Recognition of a DUF1858 protein by a nanobody

A site built mostly from loops asks a binder to cover nonpolar side chains while finding partners for exposed backbone groups. On the DUF1858 domain-containing protein from a Marinimicrobia bacterium, the site combined a tryptophan-bearing loop with several acidic residues. All structures and binding outcomes described here were computed predictions, and none was measured in an assay.

Target sequence: MDLSPEITIEELVERYPELVGPLSEEGIVCLVCGEPTWGTLRDKIEEKGLDVGRIMMKLKQYLRESRGKI

Starting nanobody: EVQLVESGGGLVQPGGSLRLSCAASGSIYSIRGPAWYRQAPGKGRELVAGIEAEDRLIYADSVKGRFTISRDNAKNTLYLQMNSLRPEDTAVYYCAFRIRLIGGTRPTTYWGQGTLVTVSS

Co-folded model of the target and the binder:
């Protein structure tokens, strides 16, 4: 699945591991005891009271920069 | 191979109760934890309840106090007891198991086919 708020944290960590850091900066923990937590990205963003649109823009920008123009 | 089978969905009036079950079978070496998700028409899938490491339970705020997740490890079966049901609980409910297969090296998440819960008067 492409990056979207509906992605599970497990799939996010598997397919976009570079996003774990930026999410942690926002207080969103993806790994607990070395394993992905349950929930979707939307679940975790809303649980923290954060704006889904803002977080998605940050993550997409970060992904573009870390993966270059490819 | 792993097969997950959900059951227990159906039509219920507001304030009613349902108990969902999800049984895992196949080449299972171990199960690292299960969860329930749901998806209402026109909405994204959302976590309902999960069992994480060290048997820590997590619940969506919208279901806390009404829903209870539990499991029977001897039967590889996951349950969701749903009480005080509301129309907004109407959705297809999916179980998920994080399963390490016999001969495998790491757990992978497997999903059930879904069971429909309709809460309507």
């Amino acid at each position: 699945m492409d990056l979207s708020p509906e992605i599970t944290i497990e799939e996010l960590v598997e397919r976009y591991p570079e996003l774990v850091g930026p999410l942690s900066e926002e207080g969103i923990v993806c790994l607990v005891c070395g394993e992905p937590t349950w929930g979707t990205l939307r679940d975790k963003i809303e649980e923290k009271g954060l704006d889904v649109g803002r977080i998605m823009m940050k993550l997409k920008q970060y992904l573009r920069e870390s993966r270059g123009k490819i | 191979e792993v097969q997950l089978v959900e059951s227990g969905g159906g039509l219920v009036q507001p304030g009613g109760s349902l108990r969902l079950s999800c049984a895992a079978s196949g080449s299972i070496y171990s199960i690292r934890g299960p969860a329930w998700y749901r998806q209402a028409p026109g909405k994204g899938r959302e976590l309902v309840a999960g069992i994480e490491a060290e048997d820590r339970l997590i619940y969506a705020d919208s279901v806390k106090g009404r829903f209870t997740i539990s499991r029977d490890n001897a039967k590889n079966t996951l349950y969701l007891q749903m009480n005080s049901l509301r129309p907004e609980d109407t959705a297809v409910y999916y179980c998920a198991f994080r399963i390490r297969l016999i001969g495998g090296t790491r757990p992978t998440t497997y999903w059930g086919q879904g069971t429909l819960v309709t809460v309507s008067s």

Numbering runs sequentially along each chain. At the start, binder A35, Y37, L47, E52, A96, R98 and T109 lay against target W38, while binder P34 and I51 hydrogen-bonded to it through their backbones. Binder R32, R98 and R106 formed salt bridges with target E35, E10 and E14, respectively. Every substitution was made in the binder, on the best design so far.

Mutant 1. E54I, R98L and R106Y were made together. E54 had grazed target C33, and R106 had paired with target E14. R98 had bridged to target E10, hydrogen-bonded to the backbone of target P36 and rested on target W38. Predicted affinity fell sharply, and the mutant could not be placed reliably. Leucine cannot reproduce the polar contacts of R98, a plausible cause, although the other substitutions may have contributed.

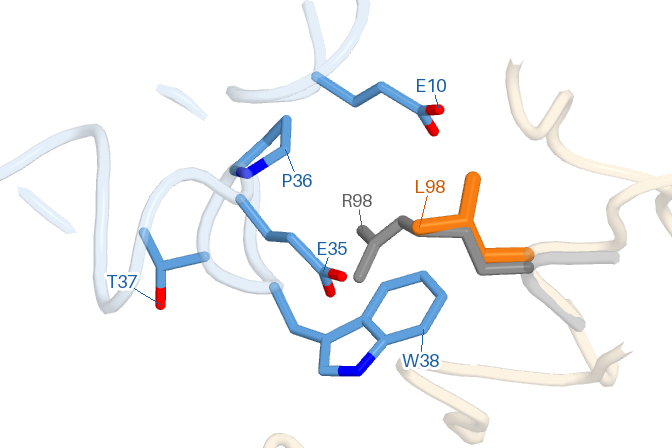
R98L is laid onto the earlier pose, with the old side chain gray, the new one orange, and target E10, E35, P36, T37 and W38 blue. Only one of the repeated predictions is pictured each time, with dashes for its possible hydrogen bonds; only those that persist from model to model count as bonds in the text.

Mutant 2. R56V, R98Y and R106K replaced one arginine with no lasting target contact and those paired with target E10 and E14. The combination was predicted to be severely damaging, and its binding geometry was uncertain. Lysine kept the charge at 106, so suspicion fell on Y98, which could not form a salt bridge, but its effect was not isolated.

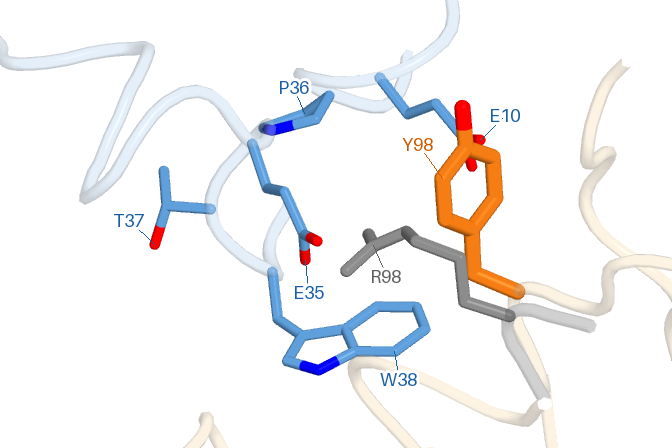
R98Y is laid onto the earlier pose beside target E10, P36 and W38.

Mutant 3. T105K added a positive charge at a CDR3 position that had no regular partner on the target. It was predicted to be tolerated, without benefit, and was not kept. The lysine found no partner either, suggesting that extra charge at this position did little despite the acidic site.

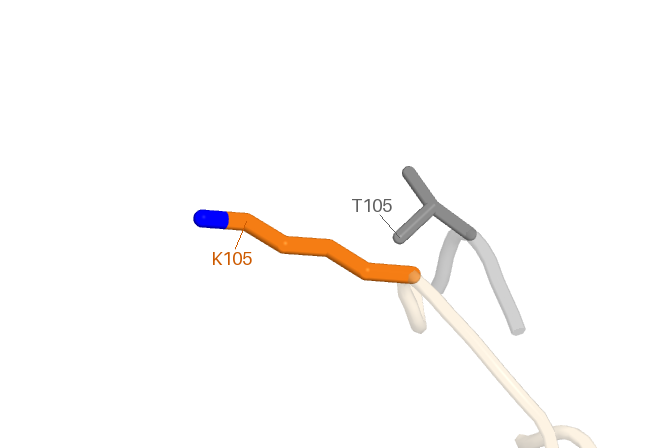
T105K is shown with no target residue near enough to draw.

Mutant 4. R32F and R56L exchanged arginines for hydrophobic residues. Only R32, in CDR1, had engaged the target, through its salt bridge with E35. The mutant underperformed the starting design in silico. No dependable pose emerged, leaving it unclear whether the lost charges, the bulky ring or the leucine was responsible.

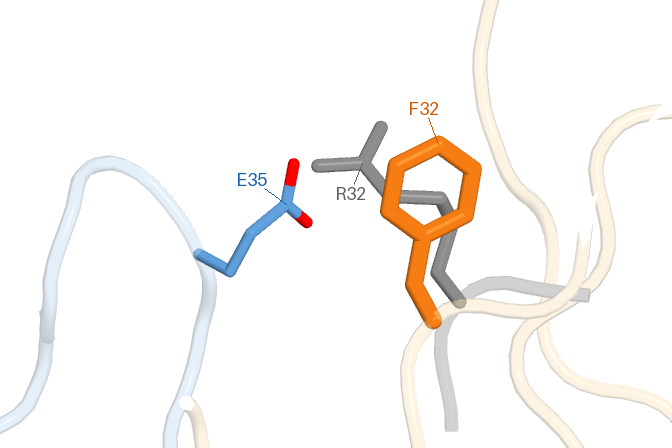
R32F is shown with target E35.

Mutant 5. I58F enlarged a CDR2 residue that had only brushed target W38 and K44. This single substitution caused a large fall in predicted affinity, and the complex lacked a well-defined arrangement. The light contacts of isoleucine did not explain so great an effect; perhaps a rigid ring could not fit at the edge of the tryptophan pocket.

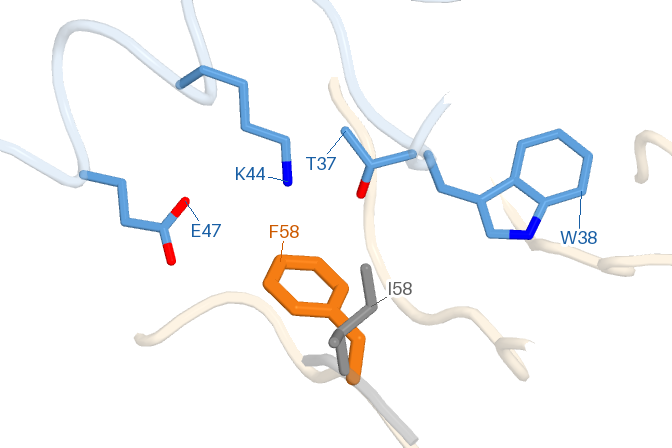
I58F is laid onto the earlier pose near target T37, W38, K44 and E47.

Mutant 6. R32S put a small hydroxyl side chain in place of the arginine paired with target E35. Predicted affinity was essentially unchanged, and the starting design was retained. S32 hardly reached target E35, but binder R98 gained a salt bridge to that glutamate, which may have offset the loss.

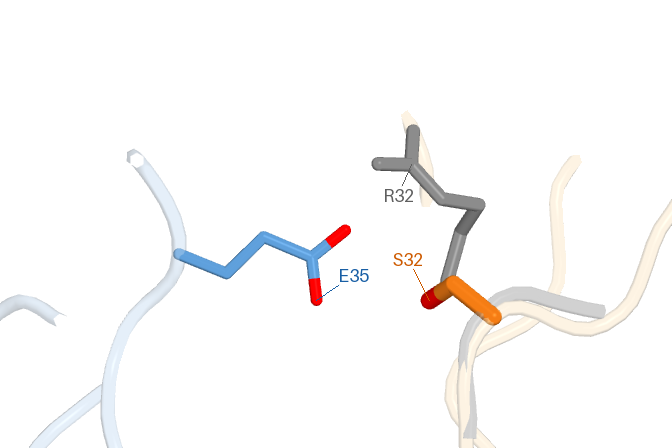
R32S is shown beside target E35.

Mutant 7. G50V, R98Q and T109S altered residues around target W38. G50 had skimmed it, whereas R98 and T109 had lain against it while also bonding to target E10. The mutant underperformed badly in silico and had no trustworthy pose. Valine may have crowded the tryptophan, and glutamine lacked the charge to pair with target E10, but the three effects could not be separated.

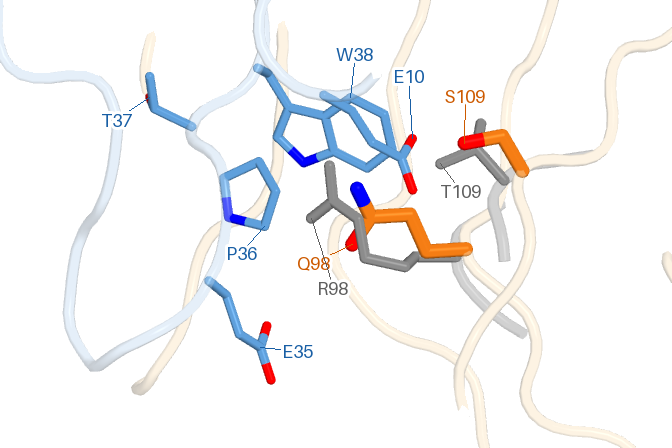
R98Q and T109S are laid onto the earlier pose with target E10, P36 and W38.

Mutant 8. P34S and P107T removed prolines from CDR1 and CDR3. The backbone of P34 had hydrogen-bonded to target W38, while P107 had made no persistent contact. Predicted affinity rose, and both substitutions were carried forward. S34 preserved the backbone bond, T107 stayed free of the target, and binder E52 lost its bond to the backbone of target W38. These contacts did not account for the gain, which may have reflected looser constraints on loop shape.

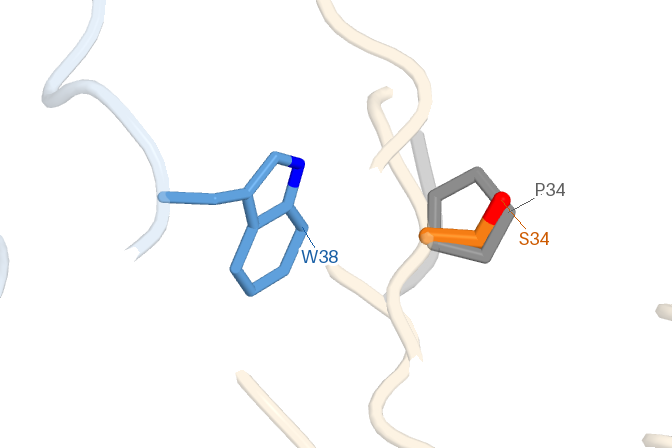
P34S is shown with target W38.

Mutant 9. T109N changed the threonine that had hydrogen-bonded to target E10 and leaned on target W38. The mutant matched the best design so far in silico and was not adopted. Asparagine touched both residues without the hydrogen bond, and binder R106 showed a renewed salt bridge with target E14. The bond from position 109 therefore seemed dispensable in this setting.

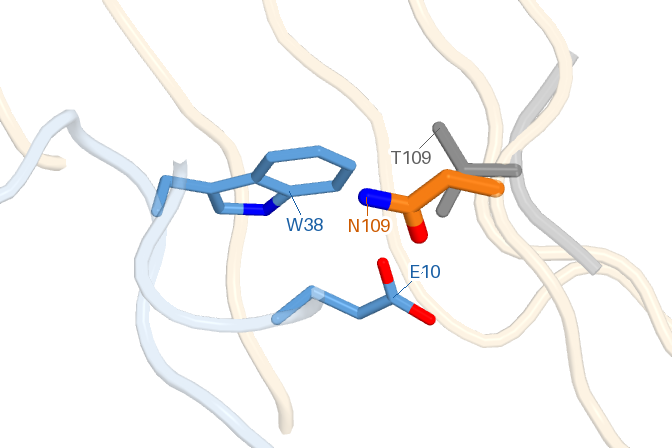
T109N is shown with target E10 and W38.

Mutant 10. R32S was tried again, now alongside S34 and T107, replacing the arginine that bridged to target E35. This time it was predicted to be advantageous, and it was kept. Serine made no consistent target contact, so no new interaction explained the result. A smaller residue may have suited CDR1 better once the nearby proline was gone; the value of a substitution can depend on its background.

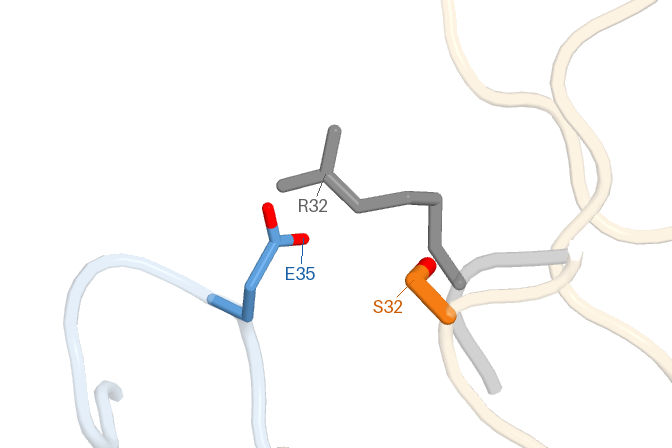
R32S is drawn together with target E35.

Mutant 11. E52R reversed the charge of a CDR2 residue that had touched and hydrogen-bonded to target T37. Predicted affinity fell. Arginine lay against target V32 instead, while binder R98 lost its bond to the backbone of target P36 and gained a salt bridge with target E35. Specific hydrogen bonds to the loop were apparently worth more than added positive charge.

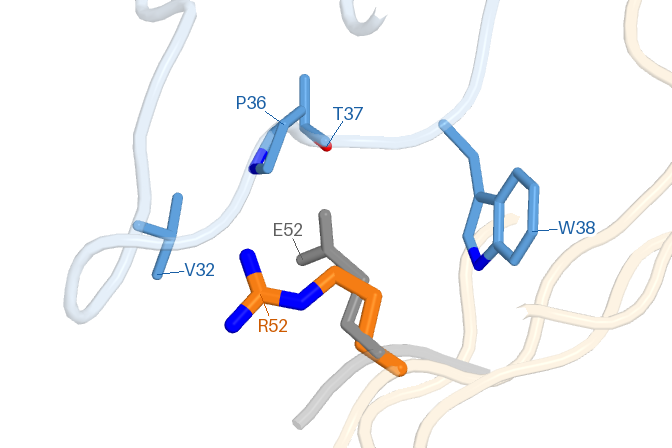
E52R is shown among target V32, P36, T37 and W38.

Mutant 12. I51V, I58V and T109L were combined. I51 had bonded to target W38 through its backbone, I58 and T109 had flanked that residue, and T109 had also bonded to target E10. The set was predicted to be highly damaging. V51 kept its backbone bond, V58 lost contact, and L109 touched target E10 and W38 without hydrogen bonding. Binder E52 let go of target T37, although binder Y37 and W111 gained contact with target T8. A looser enclosure of the tryptophan and the lost polar contacts may both have mattered.

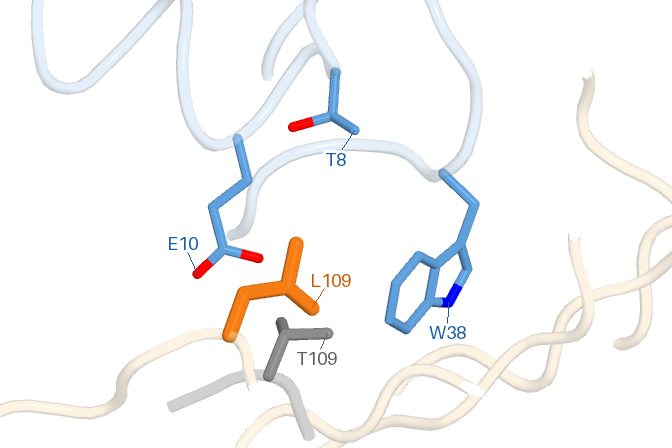
T109L is shown with target T8, E10 and W38.

Mutant 13. E54N, R56Y and R106P removed three charges. E54 and R56 had made glancing contact with target C33 and V32, respectively, and R106 had paired with target E14. The mutant outperformed the best design so far in silico and replaced it. N54 settled against target V32, and binder S32 gained a hydrogen bond to target E35, while Y56 and P106 had no stable partners. A closer fit to this loop may have outweighed the lost salt bridge, though no single substitution could be credited.

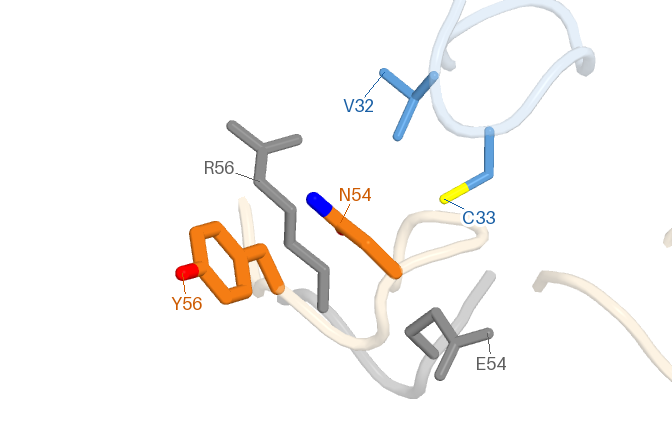
E54N and R56Y are shown with target V32 and C33.

Mutant 14. A53S and I58T introduced hydroxyl groups into CDR2. A53 had rested on target E35, and I58 had lightly touched target T37, W38 and K44. Predicted affinity dropped steeply. S53 only grazed target V32 and C33, whereas T58 hydrogen-bonded to target K44 and met target E47. Binder Y56 gained contacts too, but binder S32 lost its bond to target E35 and binder Y37 its packing against target G39. The new interactions seemed to come at the expense of the existing fit.

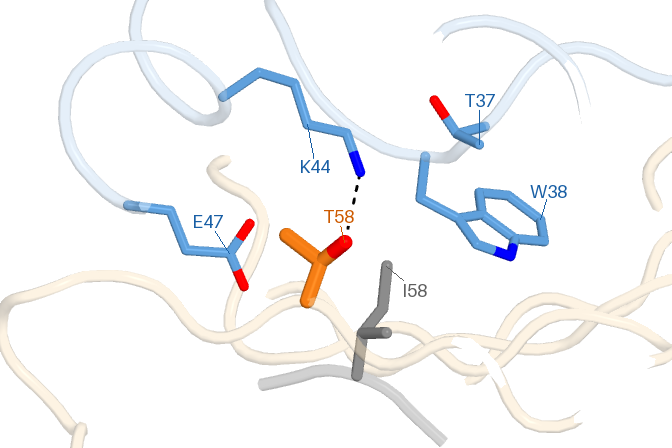
I58T is shown with target T37, W38, K44 and E47.

Mutant 15. G33P and S34T in CDR1 accompanied I102R in CDR3. G33 had just reached target W38, S34 had bonded to it through the backbone, and I102 had lacked a regular partner. The mutant underperformed by a wide margin in silico. P33 pressed against target W38, T34 kept the backbone bond and R102 remained unengaged, but binder S32 lost its bond to target E35. Proline and a branched neighbour may have stiffened CDR1 in a less suitable shape.

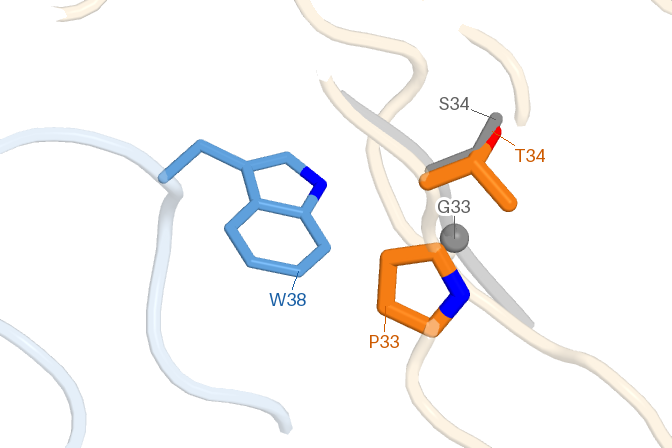
G33P and S34T are shown with target W38.

Mutant 16. Y29F, L57Y and I102A changed one residue in each CDR, none in sustained contact with the target. Together they were predicted to be tolerated, with no gain, and were not carried forward. The new side chains also stayed out of the interface, which probably explained the neutral result.

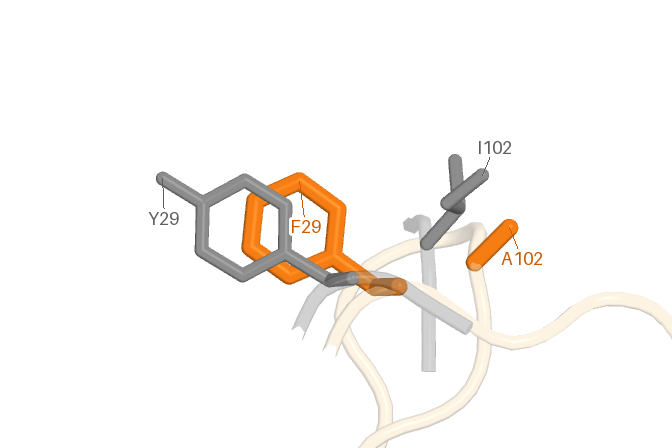
Y29F and I102A are shown with no target residue close enough to draw.

Mutant 17. G50D placed a carboxylate where glycine had made faint contact with target W38. Predicted affinity fell greatly. The nanobody adopted a different pose, in which D50 brushed target R54. The original arrangement probably had no room for a charged side chain beside the tryptophan, and crowding would also fit the earlier mutant containing G50V.

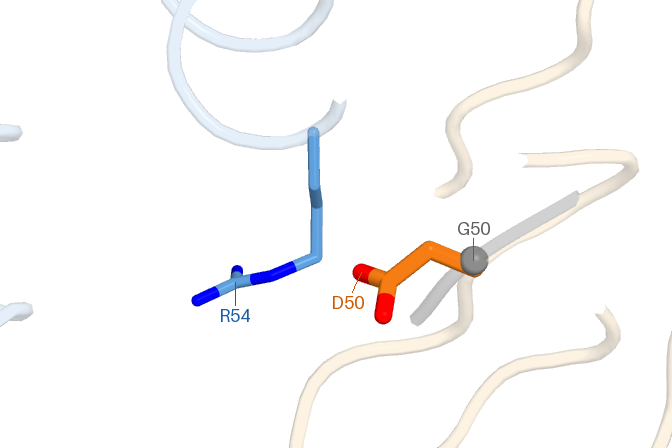
G50D is shown with target R54, the earlier binder being laid onto the mutant's pose.

The best design overall was mutant 13, which carried R32S, P34S, E54N, R56Y, R106P and P107T. It far outperformed the starting nanobody in silico, and its interface was predicted with confidence.

Final sequence: EVQLVESGGGLVQPGGSLRLSCAASGSIYSISGSAWYRQAPGKGRELVAGIEANDYLIYADSVKGRFTISRDNAKNTLYLQMNSLRPEDTAVYYCAFRIRLIGGTPTTTYWGQGTLVTVSS

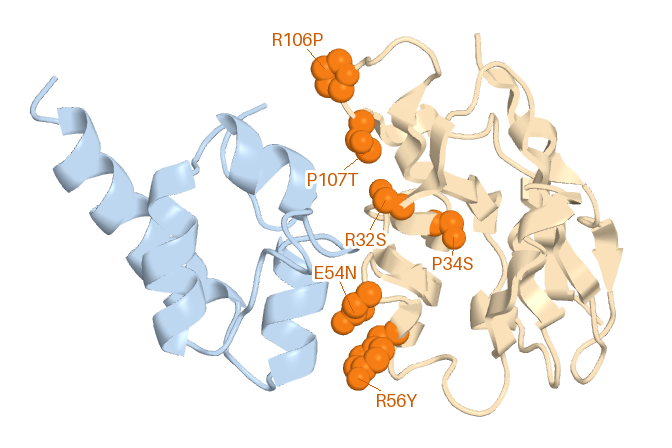
The whole final complex is shown with the target pale blue, the binder pale orange and the side chains that differ from the start as orange spheres.

The predictions favored a binder that enclosed target W38 and hydrogen-bonded to its loop. Binder A35, Y37, L47, A96, R98 and T109 formed the enclosure, with backbone bonds from binder S34 and I51 and a bond from binder Y37 to the backbone of target G39. Arginine suited binder position 98, where it reached target E10, P36 and W38 at once; every mutant lacking it fared much worse, though each carried other changes. Glutamate was preferred to arginine at binder position 52, beside target T37, and position 109 accepted threonine or asparagine. At the rim, the favored design set small, neutral residues, binder S32, A53 and N54, against target E35 and V32, and did without the salt bridges from binder positions 32 and 106.

The predictions also favored keeping binder G50 and I58, whose light contacts understated their importance. They disfavored aspartate at 50 and phenylalanine at 58 and, less certainly because these came in combinations, valine at 50, smaller residues at 58 and proline at 33 with threonine at 34. Added positive charge brought no predicted benefit where it was tried, so a close fit around the tryptophan loop appeared to count for more than matching the acidity of the site.